# Editing a nanobody against a treble-clef zinc-finger domain

The surface covered by the starting nanobody comprises a C-terminal helix bearing both charged and hydrophobic side chains, a neighbouring loop with a phenylalanine, and a stretch near the N-terminus. It belongs to a Propionibacteriales protein containing the C-terminal treble-clef zinc-finger domain of elongation factor G-binding proteins. All structures and binding outcomes described here are computed predictions, with no measurements behind them.

Target sequence: MRALTESEVREGFVNATPAEMARLELPWWFGATLWDSLDYLGWVDPALPERGYLVADTSFGVVGAILRLPKNRPQGRRALCNLCYTQHRSQGALLMVARRAGKAGLNHNTVGTYICTDLACSLYLRGLRRAVGGGMMPETMDSDARIRRLQDNVEDFLGRVLVDG

Starting nanobody: QWQLVESGGGLVQAGGSLRLSCTASGFIFRIYLMAWYRQTAGNEREWVAFITGSGSTDYAKSVKGRFTISRDNAKNTVYLQMNSLKPEDTAVYYCATIYNSSGRQVERHWGQGTPVTVSS

Residues are numbered sequentially along each chain, not by an antibody scheme. Initially, the binder's Trp47, Phe50 and Ile98 cover the helix between target Asp156 and Val163, its Leu33 and Tyr99 meet target Phe60, and its CDR3 reaches the N-terminal stretch. Each mutant is made from the working design, the best so far.

## F50R and S54Y

Predicted binding for the F50R/S54Y mutant is weaker than for the starting design. In CDR2, Phe50 lies against target Asp156, Gly159, Arg160 and Val163, while Ser54 only grazes the helix. The mutant cannot be placed reliably, but arginine plausibly sacrifices aromatic packing and brings like charge near target Arg160.

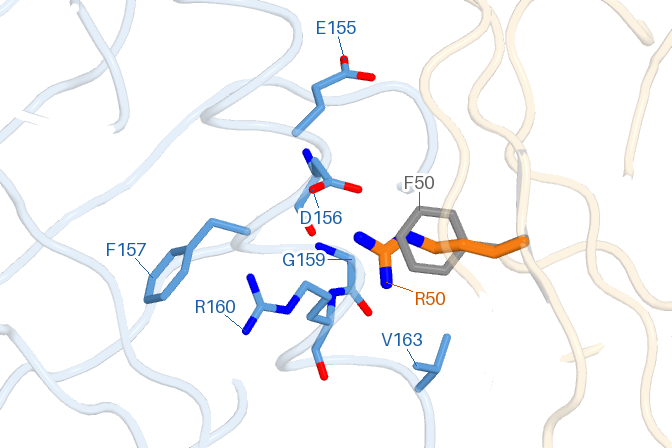
F50R laid onto the earlier pose, with the old side chain gray, the new one orange, and target residues including Arg160 and Val163 blue. Dashes in these pictures mark polar contacts in a single prediction; only those that persist from model to model count as bonds in the text.

## F50W and I98V

The predicted effect of F50W with I98V is a large reduction in binding. Binder Phe50 and Ile98 both touch target Val163, and Ile98, in CDR3, also meets target Leu162. Enlarging one while shortening the other may spoil their fit, although no dependable structure shows this.

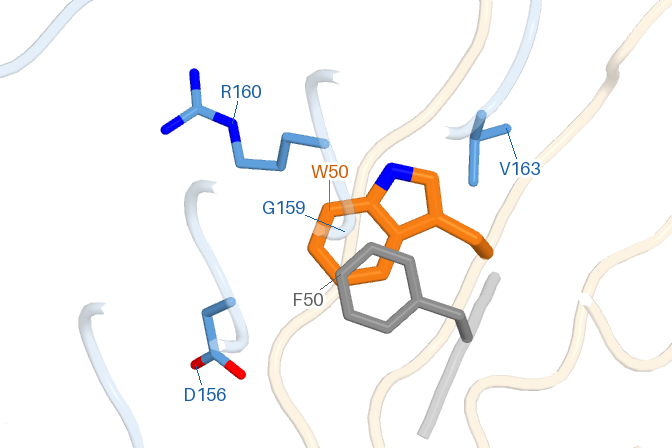
F50W beside target Asp156, Gly159, Arg160 and Val163.

## L33H and R104N

L33H with R104N is expected to weaken binding greatly. Leu33 in CDR1 rests on target Phe60, and Arg104 in CDR3 hydrogen-bonds to the target backbone at Phe13 and Ala16. The new pose is uncertain; histidine may be too polar for the first role, or asparagine too short for the second.

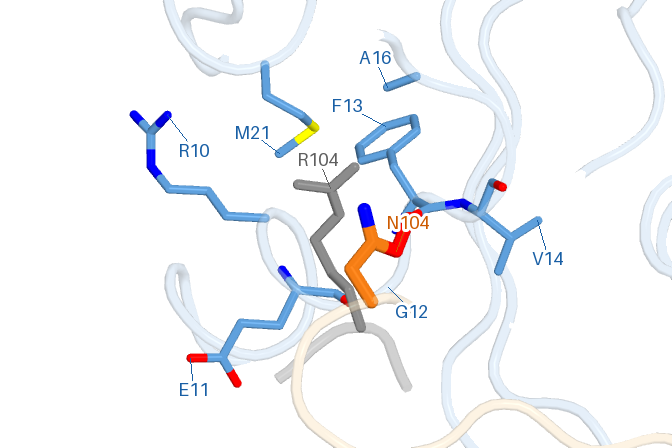
R104N beside target Glu11, Phe13, Ala16 and Met21.

## T52W and N100R

Modelled binding for the T52W/N100R mutant is far stronger, and it becomes the working design. Where Thr52 in CDR2 hardly reaches the target, Trp52 lies against its Phe60, Gly159 and Arg160, apparently filling the space between loop and helix. In CDR3, Arg100 retains hydrogen bonds to the backbone of target Phe60 and Val62 and adds packing on Phe60, while giving up target Glu11 and Val14. The binder also shifts, and neither edit can be credited alone.

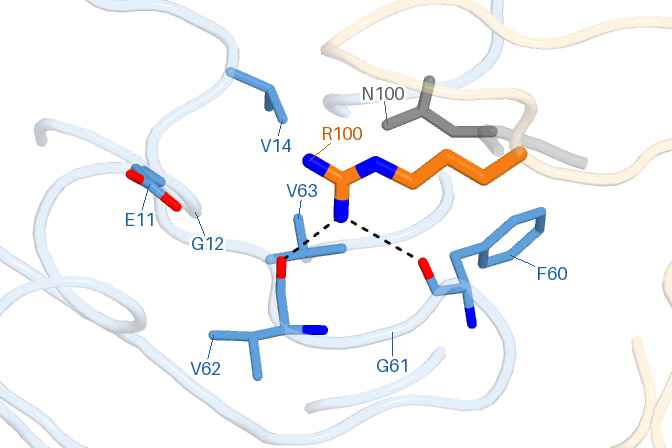
N100R near target Phe60 and Val62, with the old binder laid onto the new pose.

## I31L and S54N

The computed effect of I31L with S54N is a large loss of binding. Binder Ile31 only brushes target Ser59, but Ser54 now touches target Asp152 and hydrogen-bonds to target Asp156. No reliable pose emerges; the larger asparagine may fit that polar contact poorly.

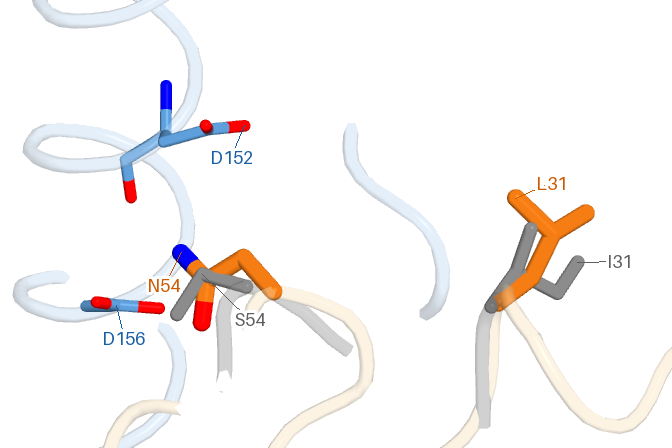
S54N and I31L laid onto the earlier pose, with target Asp152 and Asp156.

## R100F and R108Q

R100F with R108Q is expected to weaken binding sharply. Both CDR3 arginines bond to target backbone, Arg100 at Phe60 and Val62, and Arg108 at Asp164. Phenylalanine has no side-chain donor and glutamine has less reach, which may explain the result, though the new contacts are unresolved.

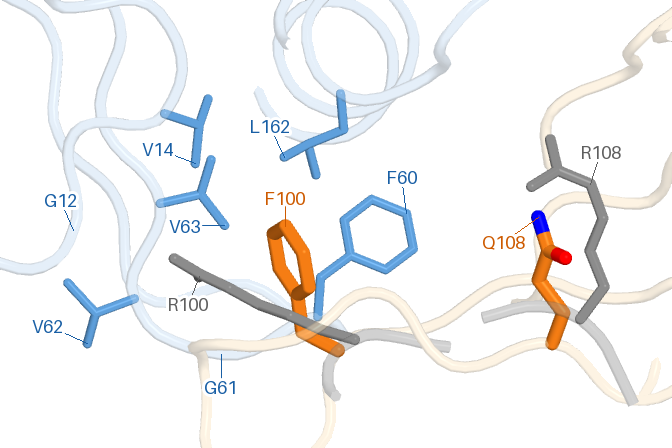
R100F and R108Q, with target Val14, Phe60, Val62 and Leu162.

## R30S and W52F

Predicted binding for the R30S/W52F mutant is far below that of the working design. Binder Arg30 has no lasting target contact, whereas Trp52 spans loop and helix. Suspicion therefore falls on the smaller ring, but the edits are not separated and the mutant's placement is uncertain.

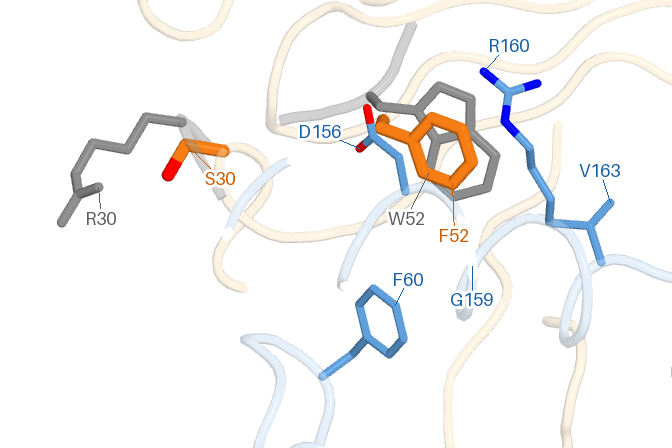
W52F and R30S, with target Phe60, Gly159 and Arg160.

## S56R and R100N

The modelled effect of S56R with R100N is a steep drop in binding. Ser56 in CDR2 hydrogen-bonds to target Asp156, where arginine may be too bulky. Asn100 restores the starting residue, possibly forfeiting packing on target Phe60. No trustworthy pose distinguishes these explanations.

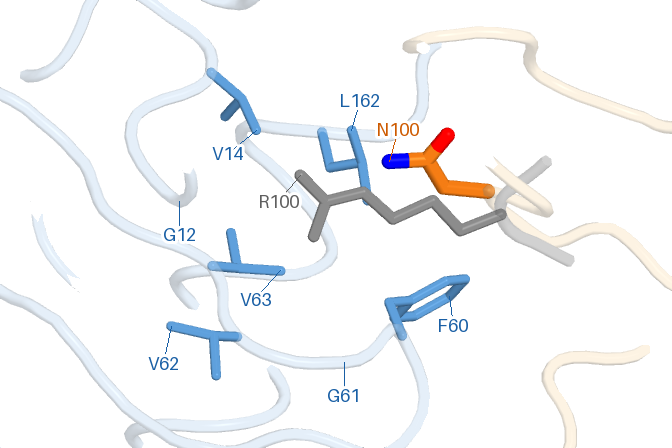
R100N laid onto the earlier pose, near target Phe60 and Val62.

## T57E and R104V

T57E with R104V is expected to reduce binding greatly. Binder Thr57 merely skims target Arg160, while Arg104 lies on target Val14 and bonds to the backbone of target Phe13 and Ala16. The new arrangement is unresolved, but a valine side chain cannot supply such bonds.

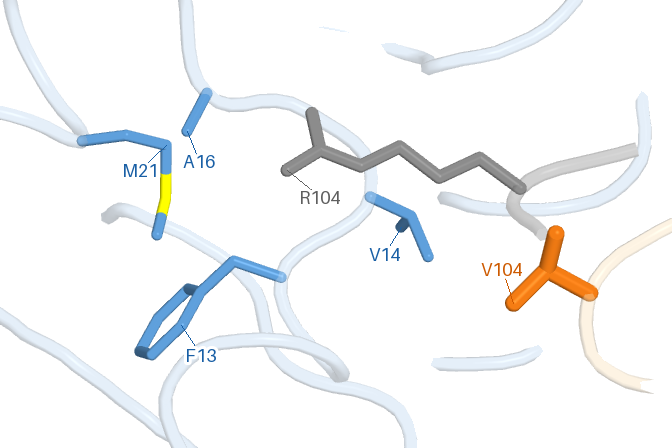
R104V laid onto the earlier pose, near target Phe13, Val14 and Ala16.

## Y32N and D58S

Computed binding for the Y32N/D58S mutant is stronger, and both edits are carried forward. Binder position 32 has no steady target contact before or after. In CDR2, position 58 exchanges a salt bridge with target Arg160 for a hydrogen bond to target Asp156, so removing negative charge near this acidic patch may outweigh the lost ion pair. The pose shifts, bringing framework Tyr37 onto target Val163 and moving binder Leu33 from target Phe60 to Leu162.

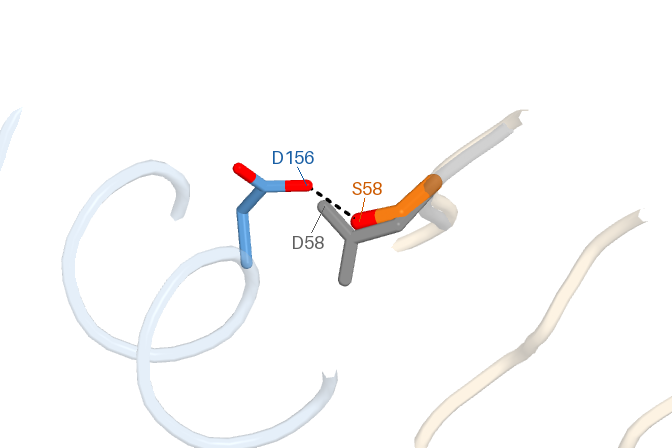
D58S near target Asp156, with the old binder laid onto the new pose.

## G53H and S58R

The predicted effect of G53H with S58R is a large reduction in binding. The backbone of Gly53 in CDR2 bonds to target Ser59, an approach that may leave no room for histidine. Arginine at binder position 58 complements target Asp156 in charge but may be too long. Without a reliable pose, both explanations remain tentative.

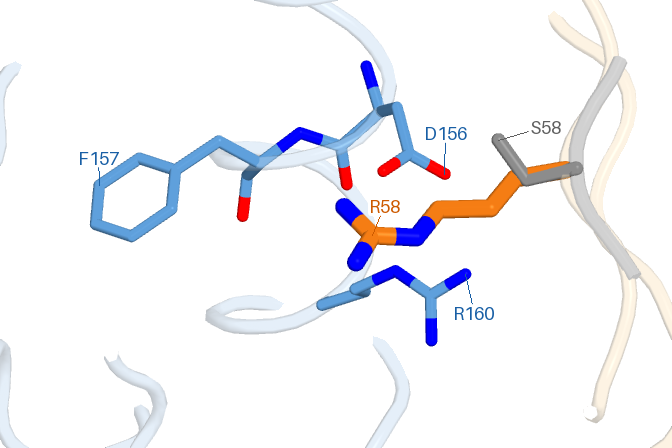
S58R laid onto the earlier pose, near target Asp156, Phe157 and Arg160.

## F50W and S58N

F50W with S58N is expected to weaken binding. Both new residues keep their predecessors' partners, so their own contacts do not explain the decline. Elsewhere, binder Trp47 loses target Arg160, and binder Trp52 loses target Leu158 and its bond to the backbone of target Glu155. The added bulk may displace these neighbours.

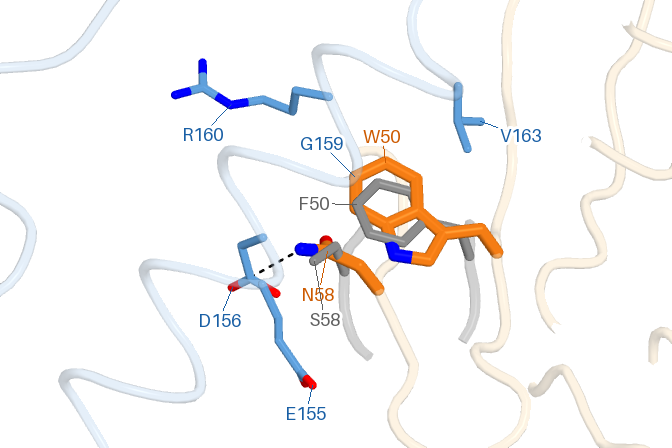
F50W and S58N beside target Asp156, Gly159, Arg160 and Val163.

## S58T and V106I

Predicted binding for the S58T/V106I mutant is about level with the working design, which is retained. Binder Thr58 preserves the bond to target Asp156, and Ile106 in CDR3 adds target Phe60 to valine's partners, Val14, Ala101 and Leu162. Losses elsewhere, including two hydrogen bonds from CDR2 to target Glu155, may offset the extra packing.

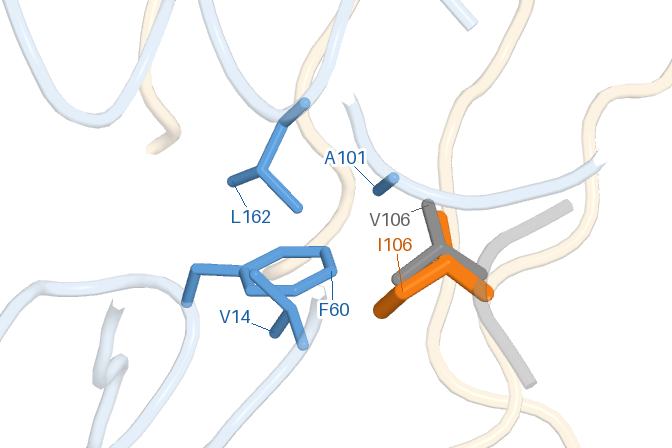
V106I beside target Val14, Phe60, Ala101 and Leu162.

## I31S and S58Y

The computed effect of I31S with S58Y is an improvement in binding, and this mutant becomes the working design. Binder position 31 remains marginal to the interface. Tyr58 replaces serine's bond to target Asp156 with packing along target Asp152, Glu155 and Asp156, plus hydrogen bonds to Glu155 and the Asp152 backbone. An uncharged ring tipped with a hydroxyl plausibly suits this acidic face, although its contribution is not isolated.

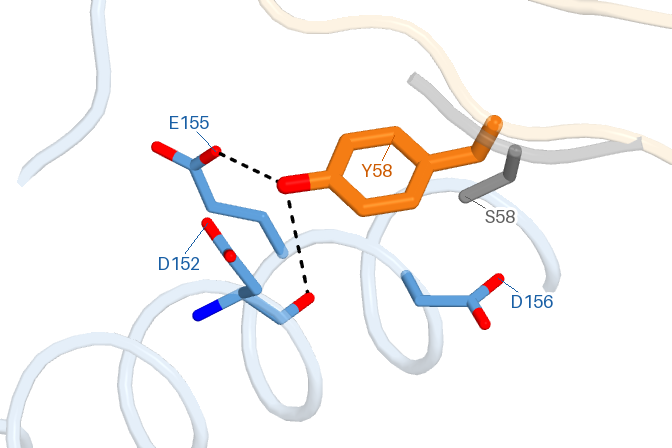
S58Y beside target Asp152, Glu155 and Asp156.

## Y58D and R100K

Y58D with R100K is expected to weaken binding severely. Binder Asp58 loses the tyrosine's contacts and scarcely reaches target Arg160. Lys100 gains partners, including target Glu11, Val14 and Leu162, but the pose shifts and binder Trp47 leaves target Arg160 and Val163. Lost helix coverage and renewed negative charge probably outweigh those gains.

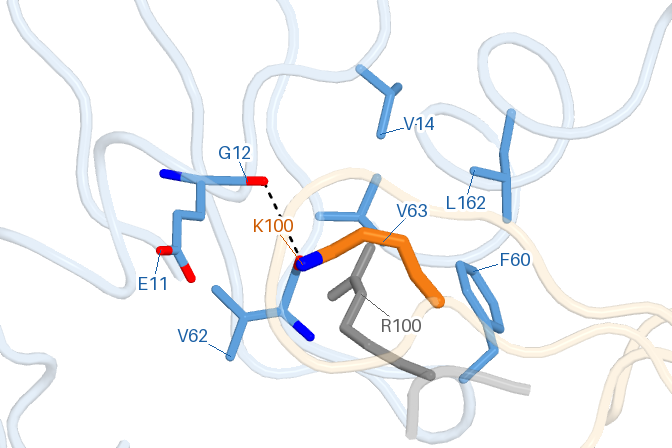
R100K near target Glu11, Val14, Phe60 and Val62, with the old binder laid onto the new pose.

## W52L and R108F

Modelled binding for the W52L/R108F mutant is far weaker than for the working design. Binder Trp52 contacts target Thr58, Phe60, Glu155, Leu158, Gly159 and Leu162, whereas Leu52 reaches only Phe60 and Asp156. Binder Phe108 loses arginine's bonds to the backbone of target Ala101 and Leu162 and finds no stable partner. Either loss could account for the decline.

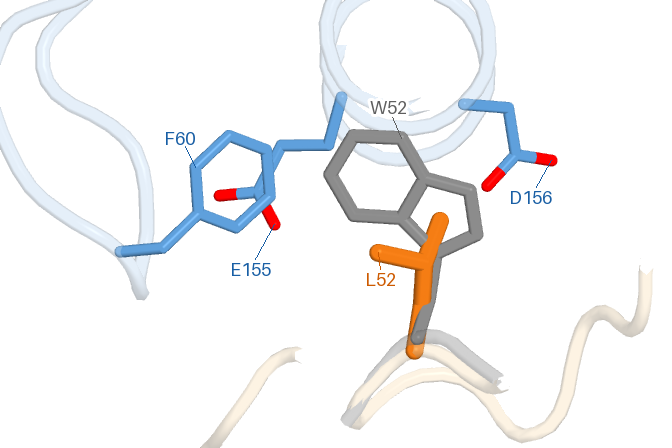
W52L near target Phe60, Glu155 and Asp156, with the old binder laid onto the new pose.

## The design carrying I31S, Y32N, T52W, D58Y and N100R

The best design overall is the one obtained with I31S and S58Y. It is predicted to bind far better than the starting nanobody, and its interface is modelled with confidence.

Final sequence: QWQLVESGGGLVQAGGSLRLSCTASGFIFRSNLMAWYRQTAGNEREWVAFIWGSGSTYYAKSVKGRFTISRDNAKNTVYLQMNSLKPEDTAVYYCATIYRSSGRQVERHWGQGTPVTVSS

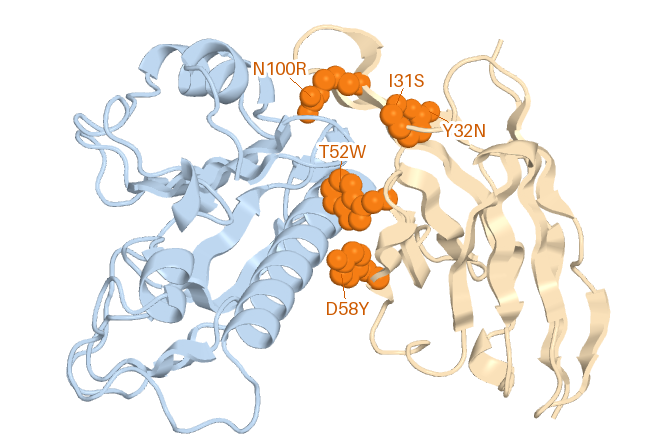
The final complex, with the target pale blue, the binder pale orange and side chains that differ from the start as orange spheres.

The predictions favor a binder that covers target Phe60 and the C-terminal helix with hydrophobic side chains. Binder Trp52 bridges the two, supported by Leu33, Tyr37, Trp47, Phe50, Ile98 and Val106. Against the helix's acidic face, they favor an uncharged hydrogen-bond donor at binder position 58, with tyrosine in the best design, and small residues at 53, 54 and 56. In CDR3, they favor arginines at 100 and 108, which bond to target backbone, and at 104, which lies along the N-terminal stretch.

Because the edits come in pairs, the cautions are inferences. The predictions disfavor mutants that shrink binder Trp52, replace Phe50 with arginine or tryptophan, put a charge at position 58, or substitute those CDR3 arginines. Additional contacts appear to help only when the existing fit along the helix survives.